The starting design was a 66-residue minibinder modeled against an MD-2-related lipid-recognition domain-containing protein from Aedes albopictus. All structures and binding effects here were computed, and none was tested in the laboratory.

Starting design: MKTKKLIVELEGKTYTFPIEKDDEVKDYPEYPVIVFIDGEQYYGKAIIKDGNYEFKYSDSYEEMLK

Target: MYELIIDSFDPEPNIDKDYLILYTVRVTRKQRNVYVISGSFEVTQNWGNQMQVLYTISAANKLGPPIMMGNSGFCDFYNSKNEVMQKVRENAKMPPDCPLAKGVYHIKDFELNEKMLPPMVPQGQYKAYVKMNSPDGKHVGAYTVQATVT

Predicted starting complex, target first:
């Protein structure tokens, strides 16, 4: 068992406002060695499975190979049995229904779960890059989360 | 600079995962990687072939790391 500590949340500036508006979302320290993500975002039109989610998790040195990669329709990603997405939905009170309905959703003190990574992961810094594309393949938004395994 | 990709065959469909490369990124001939396709998890190895990676499935997490 290891601890997974959030270091940063860095959204890319180019966001397609036809699908997503990102309000202030930031990492804050809740207590010693406990960092959380809080903020809000707006789904400006329904997100269906024709939207694509691509993600890559790798060591933060950028020269190492990825350890995890994902490619899925948004609804398949959103409704995966992955504990991470279940906890995100619970935290932001997002409905299980897909398409995900237009609206404003609030993230309140979200913590990373150590089960997001495979067992026996070496200690060090990691980053997750997540990108979403519209149904016609255009960029909607992307962000990077850096975290430390201790 | 050219973006490499990982190519995964699953149930008769081809999925690609872009791999961003910077100018002096070293090529790894193979590496273990967990891929998620449409909400399902797969263990395996990315093996370089003709400038891209191809995915070779592993039966388990432990087999993937060998």
């Amino acid at each position: 068992m290891y601890e997974l500590i959030i270091d940063s949340f860095d959204p890319e500036p180019n966001i397609d406002k036809d699908y997503l508006i990102l309000y202030t979302v930031r990492v804050t320290r809740k207590q010693r060695n406990v960092y959380v993500i809080s903020g809000s975002f707006e789904v400006t039109q329904n997100w269906g499975n024709q939207m694509q989610v691509l993600y890559t998790i790798s060591a933060a040195n950028k020269l190492g190979p990825p350890i995890m990669m994902g490619n899925s329709g948004f609804c398949d990603f959103y409704n995966s049995k992955n504990e991470v997405m279940q906890k995100v939905r619970e935290n932001a009170k997002m409905p299980p229904d897909c398409p995900l309905a237009k609206g404003v959703y609030h993230i309140k003190d979200f913590e990373l779960n150590e089960k997001m990574l495979p067992p026996m992961v070496p200690q060090g810094q990691y980053k997750a890059y997540v990108k979403m594309n519209s149904p016609d393949g255009k960029h909607v938004g992307a962000y990077t989360v850096q975290a430390t395994v201790t | 600079m050219k973006t490499k990709k990982l190519i995964v065959e699953l149930e008769g469909k081809t999925y690609t995962f872009p791999i961003e490369k910077d100018d002096e990124v070293k090529d790894y001939p193979e590496y273990p990687v967990i891929v998620f396709i449409d909400g399902e998890q797969y263990y395996g190895k990315a093996i370089i072939k003709d400038g891209n990676y191809e995915f070779k499935y592993s039966d388990s997490y432990e087999e993937m790391l060998k």

The binder's third strand lay alongside a target strand, with Ile34, Phe36 and the loop residue Asp38 making backbone hydrogen bonds to target Ile67, Met69 and Asn71. Binder Phe17, Ile19 and Val33 gathered around target Met69. Binder Tyr28 and Tyr31 rested on the target's Gly64–Pro66 loop, while Tyr61, on the binder's helix, met target Pro118 and Pro119.

## Mutant 1: positions 25, 34 and 39

Val25Ile, Ile34Val and Gly39Arg left predicted binding about the same and were not kept. The shorter Val34 preserved the backbone bonds but lost its packing against target Pro118, while Arg39 formed a salt bridge with target Asp76. The loss and gain may have canceled, or both may have mattered little.

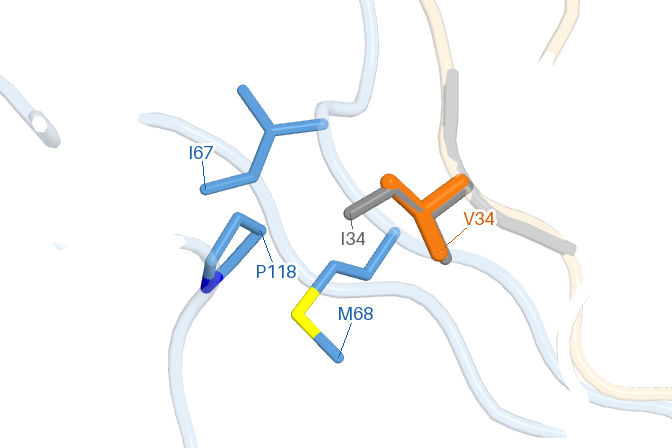
Ile34Val beside target Ile67, Met68 and Pro118, with the old side chain gray, the new one orange and the target blue. Dashes in these pictures mark polar contacts in a single prediction; the text goes by what most predictions agree on, which may be fewer bonds.

## Mutant 2: positions 34 and 39

Ile34Pro with Gly39Asp was predicted to impair binding severely, and no reliable complex emerged. Proline lacks a backbone amide hydrogen, so it probably disrupted the strand pairing. Asp39 may also have been repelled by target Asp76.

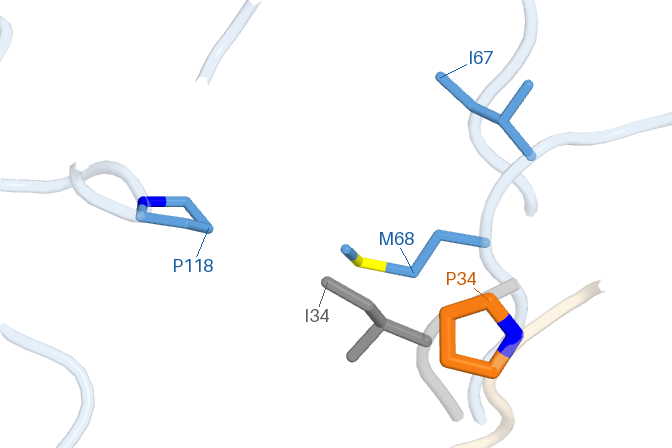
Ile34Pro with target Ile67, Met68 and Pro118.

## Mutant 3: positions 37 and 61

Ile37Leu and Tyr61Lys made a poorer predicted binder. Residue 37 only grazed target Asn71 either way. Lys61 still met target Pro119, but lost the tyrosine's hydrogen bond to that residue's backbone and its packing on Pro118. Aromatic rings stack well on prolines, making the missing tyrosine the likelier cause.

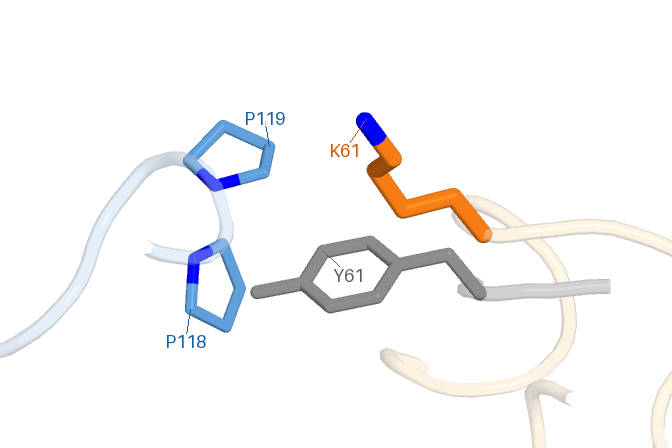
Tyr61Lys with target Pro118 and Pro119.

## Mutant 4: positions 16 and 18

With Thr16Phe and Pro18Phe, the design was a far poorer predicted binder and could not be placed with confidence. In the second strand, Thr16 had made a backbone hydrogen bond to target Asn71, and Pro18 had brushed target Met69. These modest contacts do not explain so large a loss.

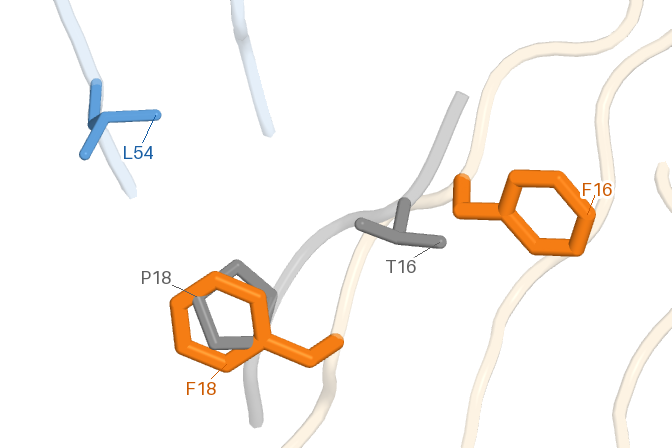
Pro18Phe and Thr16Phe with target Leu54.

## Mutant 5: positions 36 and 61

Phe36Met plus Tyr61Leu was predicted to impair binding. Met36 retained the backbone bonds and the packing on target Tyr55 and Met68, whereas Leu61 lost hold of both target prolines. This again suggests a need for tyrosine at 61, though removing the ring at 36 may have contributed.

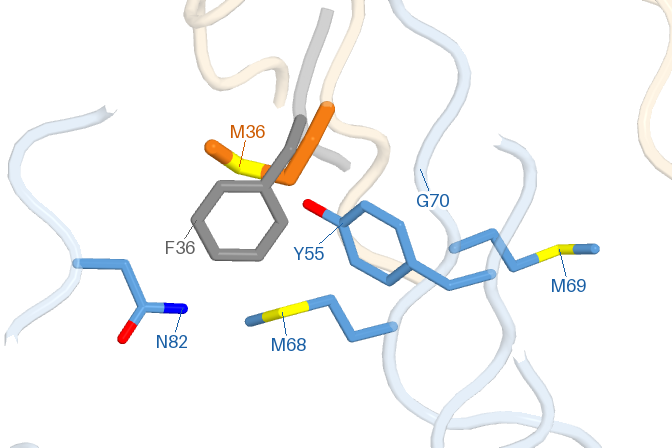
Phe36Met among target Tyr55, Met68, Met69, Gly70 and Asn82.

## Mutant 6: positions 6 and 33

Combining Leu6Phe and Val33Gly gave a poorer predicted binder. The larger Phe6 reached from the first strand to target Pro65 and Met69, but Gly33 gave up valine's packing along target Ile67–Met69. Glycine leaves a gap and favors strands poorly, which may have outweighed the new contacts.

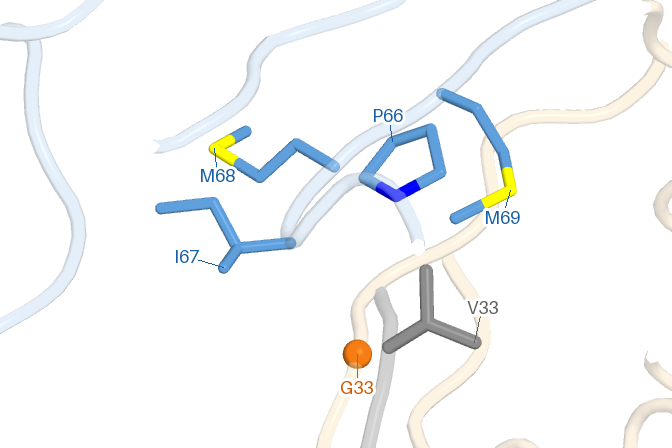
Val33Gly beside target Pro66 through Met69.

## Mutant 7: positions 6, 17 and 38

Leu6Met, Phe17Leu and Asp38Leu were together predicted to impair binding. Met6 settled against target Met69, and Leu17 kept phenylalanine's partners. Leu38 removed a negative charge near target Asp76, but the backbone bond to target Asn71 disappeared. Aspartate may support the loop shape that this bond needs.

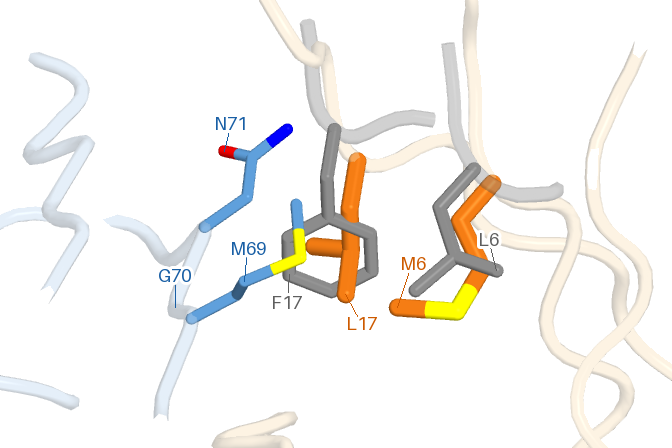
Phe17Leu and Leu6Met with target Met69, Gly70 and Asn71.

## Mutant 8: positions 41 and 57

Gln41Phe with Tyr57Arg produced a far poorer predicted binder, without a dependable binding arrangement. Neither original residue, in the fourth and fifth strands, had touched the target consistently. A disturbance of the binder's own fold is possible, but the contacts offer no explanation.

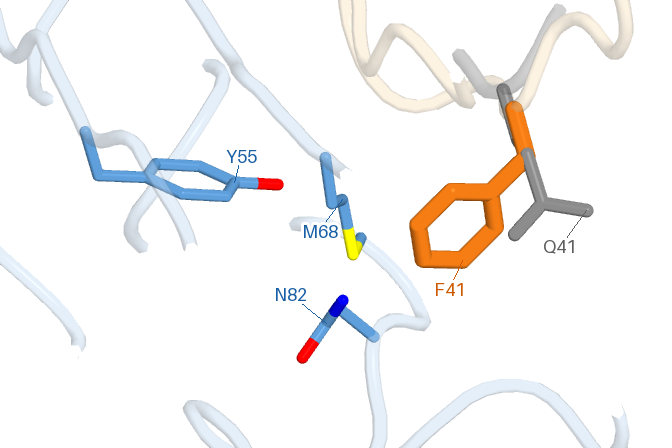
Gln41Phe with target Tyr55, Met68 and Asn82.

## Mutant 9: positions 18 and 33

Pro18Tyr and Val33Ile were predicted to improve binding, and this mutant became the working design. Tyr18, like proline, only skimmed target Met69. Ile33 kept target Met69 and traded Ile67 and Met68 for Pro66, which binder Ile19 also reached. Binder Thr16 lost its hydrogen bond. Isoleucine's extra carbon may fill this nonpolar patch better, or removing proline may have steadied the second strand.

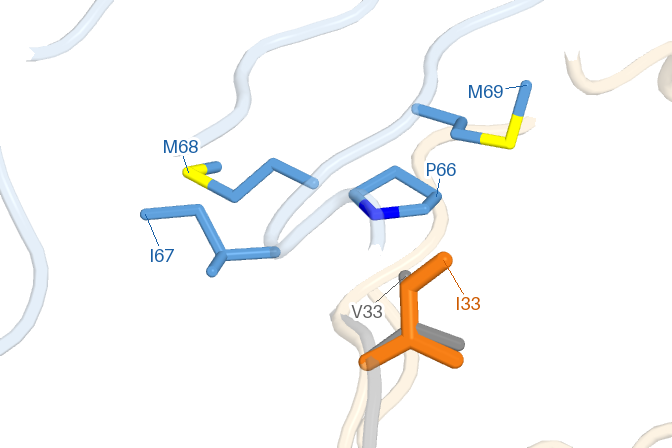
Val33Ile beside target Pro66 through Met69.

## Mutant 10: positions 48 and 50

Adding Ile48Val and Asp50Asn gave a poorer predicted binder than the new working design. These fourth-strand and loop positions had no lasting target contact before or after, so the interface leaves the result unexplained.

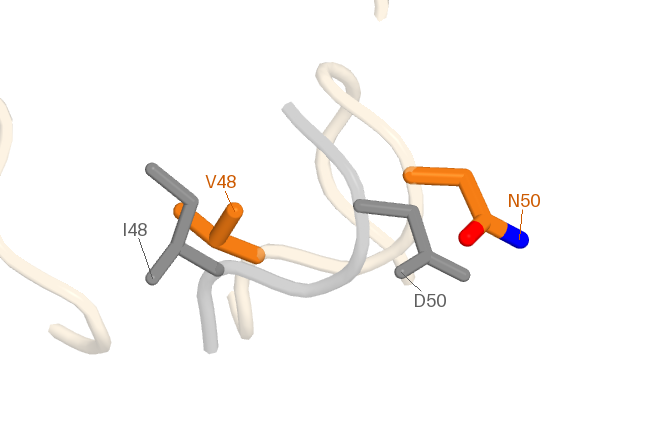
Ile48Val and Asp50Asn, with no target residue near enough to draw.

## Mutant 11: positions 16 and 28

Thr16Ile with Tyr28Gly was predicted to impair binding. Residue 16 stayed clear of the target, while Gly28 lost the ring that had leaned on target Pro65. Binder Phe36 also slipped from target Ser72 and Phe77 toward Met68. Lost packing and a more flexible loop are plausible causes.

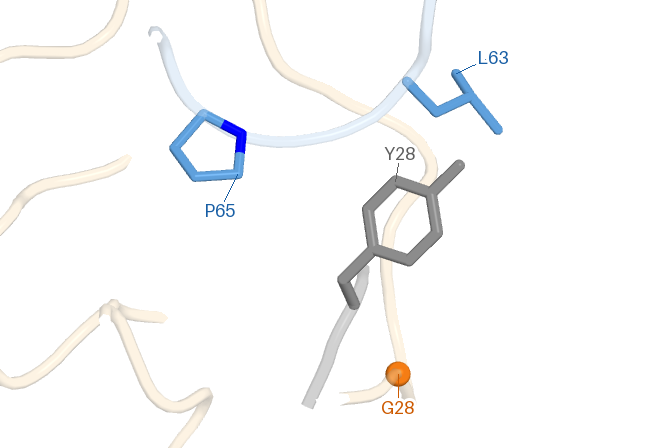
Tyr28Gly with target Leu63 and Pro65.

## Mutant 12: positions 36 and 39

Phe36Tyr and Gly39Trp made a far poorer predicted binder. Phe36 had nestled among target Tyr55, Gly70, Ser72, Phe77 and Ser80; tyrosine kept only Tyr55 and the strand pairing. Trp39 reached target Phe77, Ser80 and Asn82 but lost glycine's backbone bond to Ser72, and binder Tyr61 lost its hydrogen bond too. The two larger side chains may have competed for one space and shifted the binder.

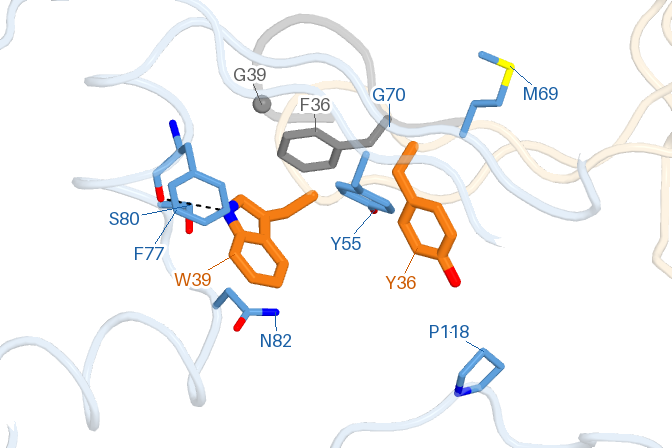
Phe36Tyr and Gly39Trp with target residues including Tyr55, Phe77, Ser80 and Asn82.

## Mutant 13: positions 36 and 37

Phe36Asn plus Ile37Asp was predicted to impair binding greatly, leaving no trustworthy complex. Phe36 had been broadly packed, whereas Ile37 hardly met the target. Two small polar residues with little preference for strands probably cost both nonpolar packing and the third strand's shape.

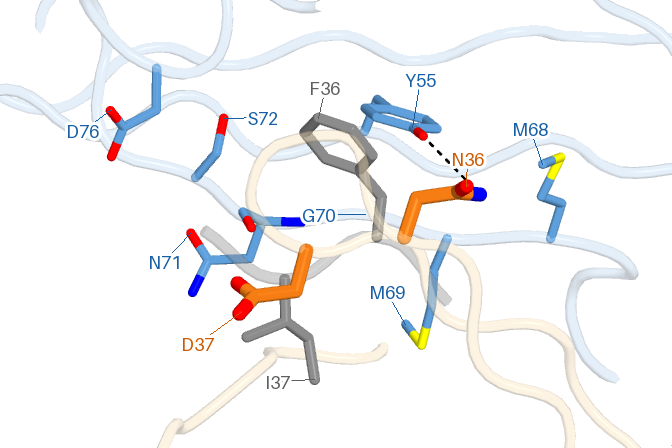
Phe36Asn and Ile37Asp with target Tyr55, Met68 through Ser72, and Asp76.

## Mutant 14: positions 29, 41 and 50

Pro29Thr, Gln41Asp and Asp50Asn yielded a better predicted binder, and all were carried forward. Residue 41 exchanged a glancing contact with target Met68 for one with Tyr55, and the other two had no regular partner. Elsewhere, binder Lys21 gained hydrogen bonds to the target backbone at Lys62 and Gly64, although binder Tyr28, Tyr31 and Ile34 each lost some packing. The benefit was probably indirect. Asp50Asn had also appeared in the poorer mutant 10, so its own effect is unclear.

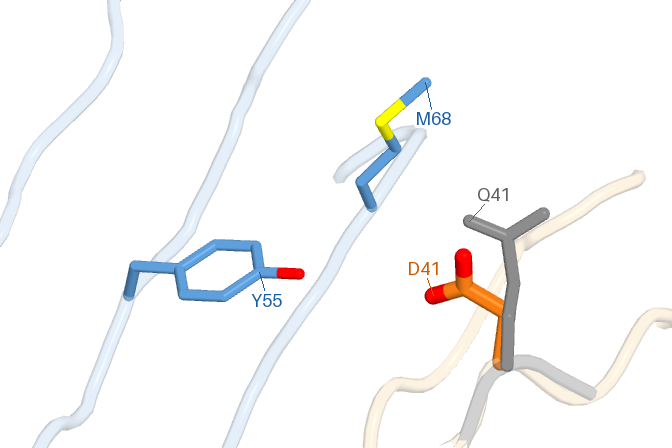
Gln41Asp with target Tyr55 and Met68.

## Mutant 15: positions 31 and 58

Tyr31Phe and Ser58Lys were predicted to improve binding and joined the working design. The ring at 31 shifted from target Gly64 and Pro65 to Pro65 and Pro66, and may suit that nonpolar pair better without its hydroxyl. Loop residue 58 remained off the interface, though an indirect contribution is possible.

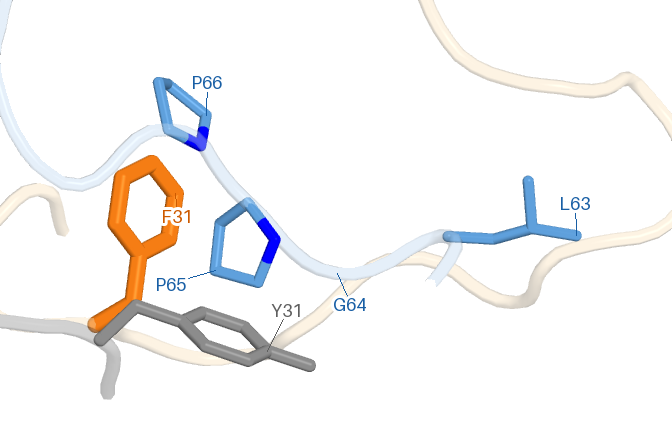
Tyr31Phe beside target Leu63 through Pro66.

## Mutant 16: positions 17, 35 and 41

The mutant carrying Phe17Val, Val35Ser and Asp41Met was a far poorer predicted binder, with no convincing placement. Phe17 had covered target Met69–Asn71, while the other two made only faint contacts. The shorter Val17 and polar Ser35 may have hollowed out the nonpolar cluster around target Met69.

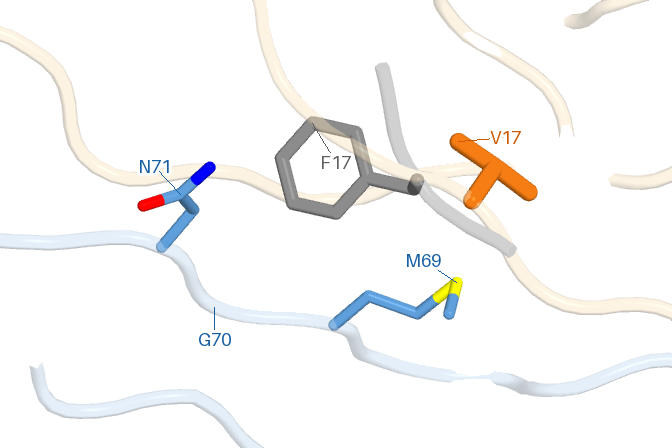
Phe17Val laid onto the earlier design's pose, with target Met69, Gly70 and Asn71.

## Mutant 17: positions 33 and 35

Ile33Tyr with Val35Met was predicted to impair binding sharply, and the complex could not be modeled reliably. Ile33 had fitted against target Pro66, Ile67 and Met69, with Val35 just reaching Met69. Enlarging both probably overcrowded the paired strands.

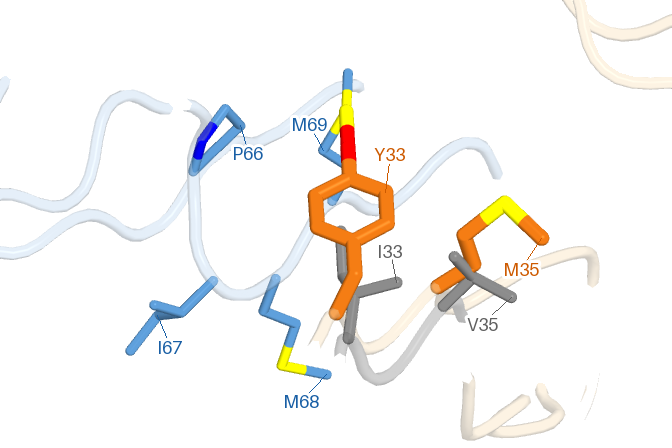
Ile33Tyr and Val35Met beside target Pro66 through Met69.

## The final design

Mutant 15 was the best overall and a far better predicted binder than the start, with a confidently modeled interface. It carried Pro18Tyr, Pro29Thr, Tyr31Phe, Val33Ile, Gln41Asp, Asp50Asn and Ser58Lys.

Final sequence: MKTKKLIVELEGKTYTFYIEKDDEVKDYTEFPIIVFIDGEDYYGKAIIKNGNYEFKYKDSYEEMLK

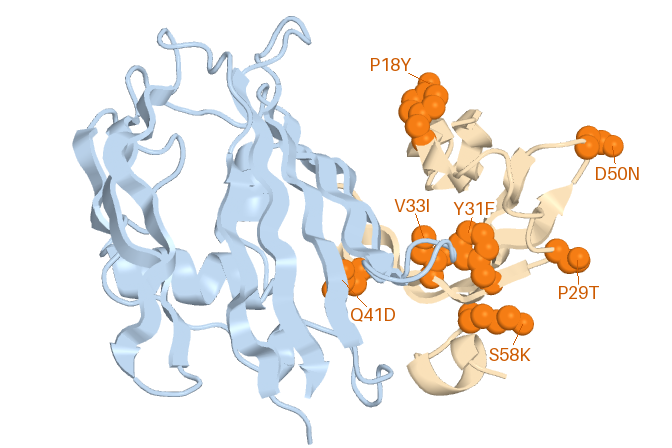
The final complex, with the target pale blue, the binder pale orange and the changed side chains as orange spheres.

## What the target wants

No change was tried alone, so each preference is an inference. The predictions favor a binder that pairs its backbone with target Ile67, Met69 and Asn71 through positions 34, 36 and 38. They favor isoleucine or valine at 34, phenylalanine at 36 against target Tyr55 and Phe77, and a loop like Asp38–Gly39 that preserves its backbone bonds.

Around target Met69, they favor nonpolar side chains: binder Phe17, Ile19 and a medium, branched residue such as Ile33. The target's prolines appear to want rings, with binder Tyr28 and Phe31 at Pro65–Pro66 and binder Tyr61 at Pro118–Pro119.

The predictions argue against proline or small polar residues in the pairing strand, glycine at 28 or 33, removing the ring at 17 or 61, and adding bulk jointly at 33 and 35 or at 36 and 39.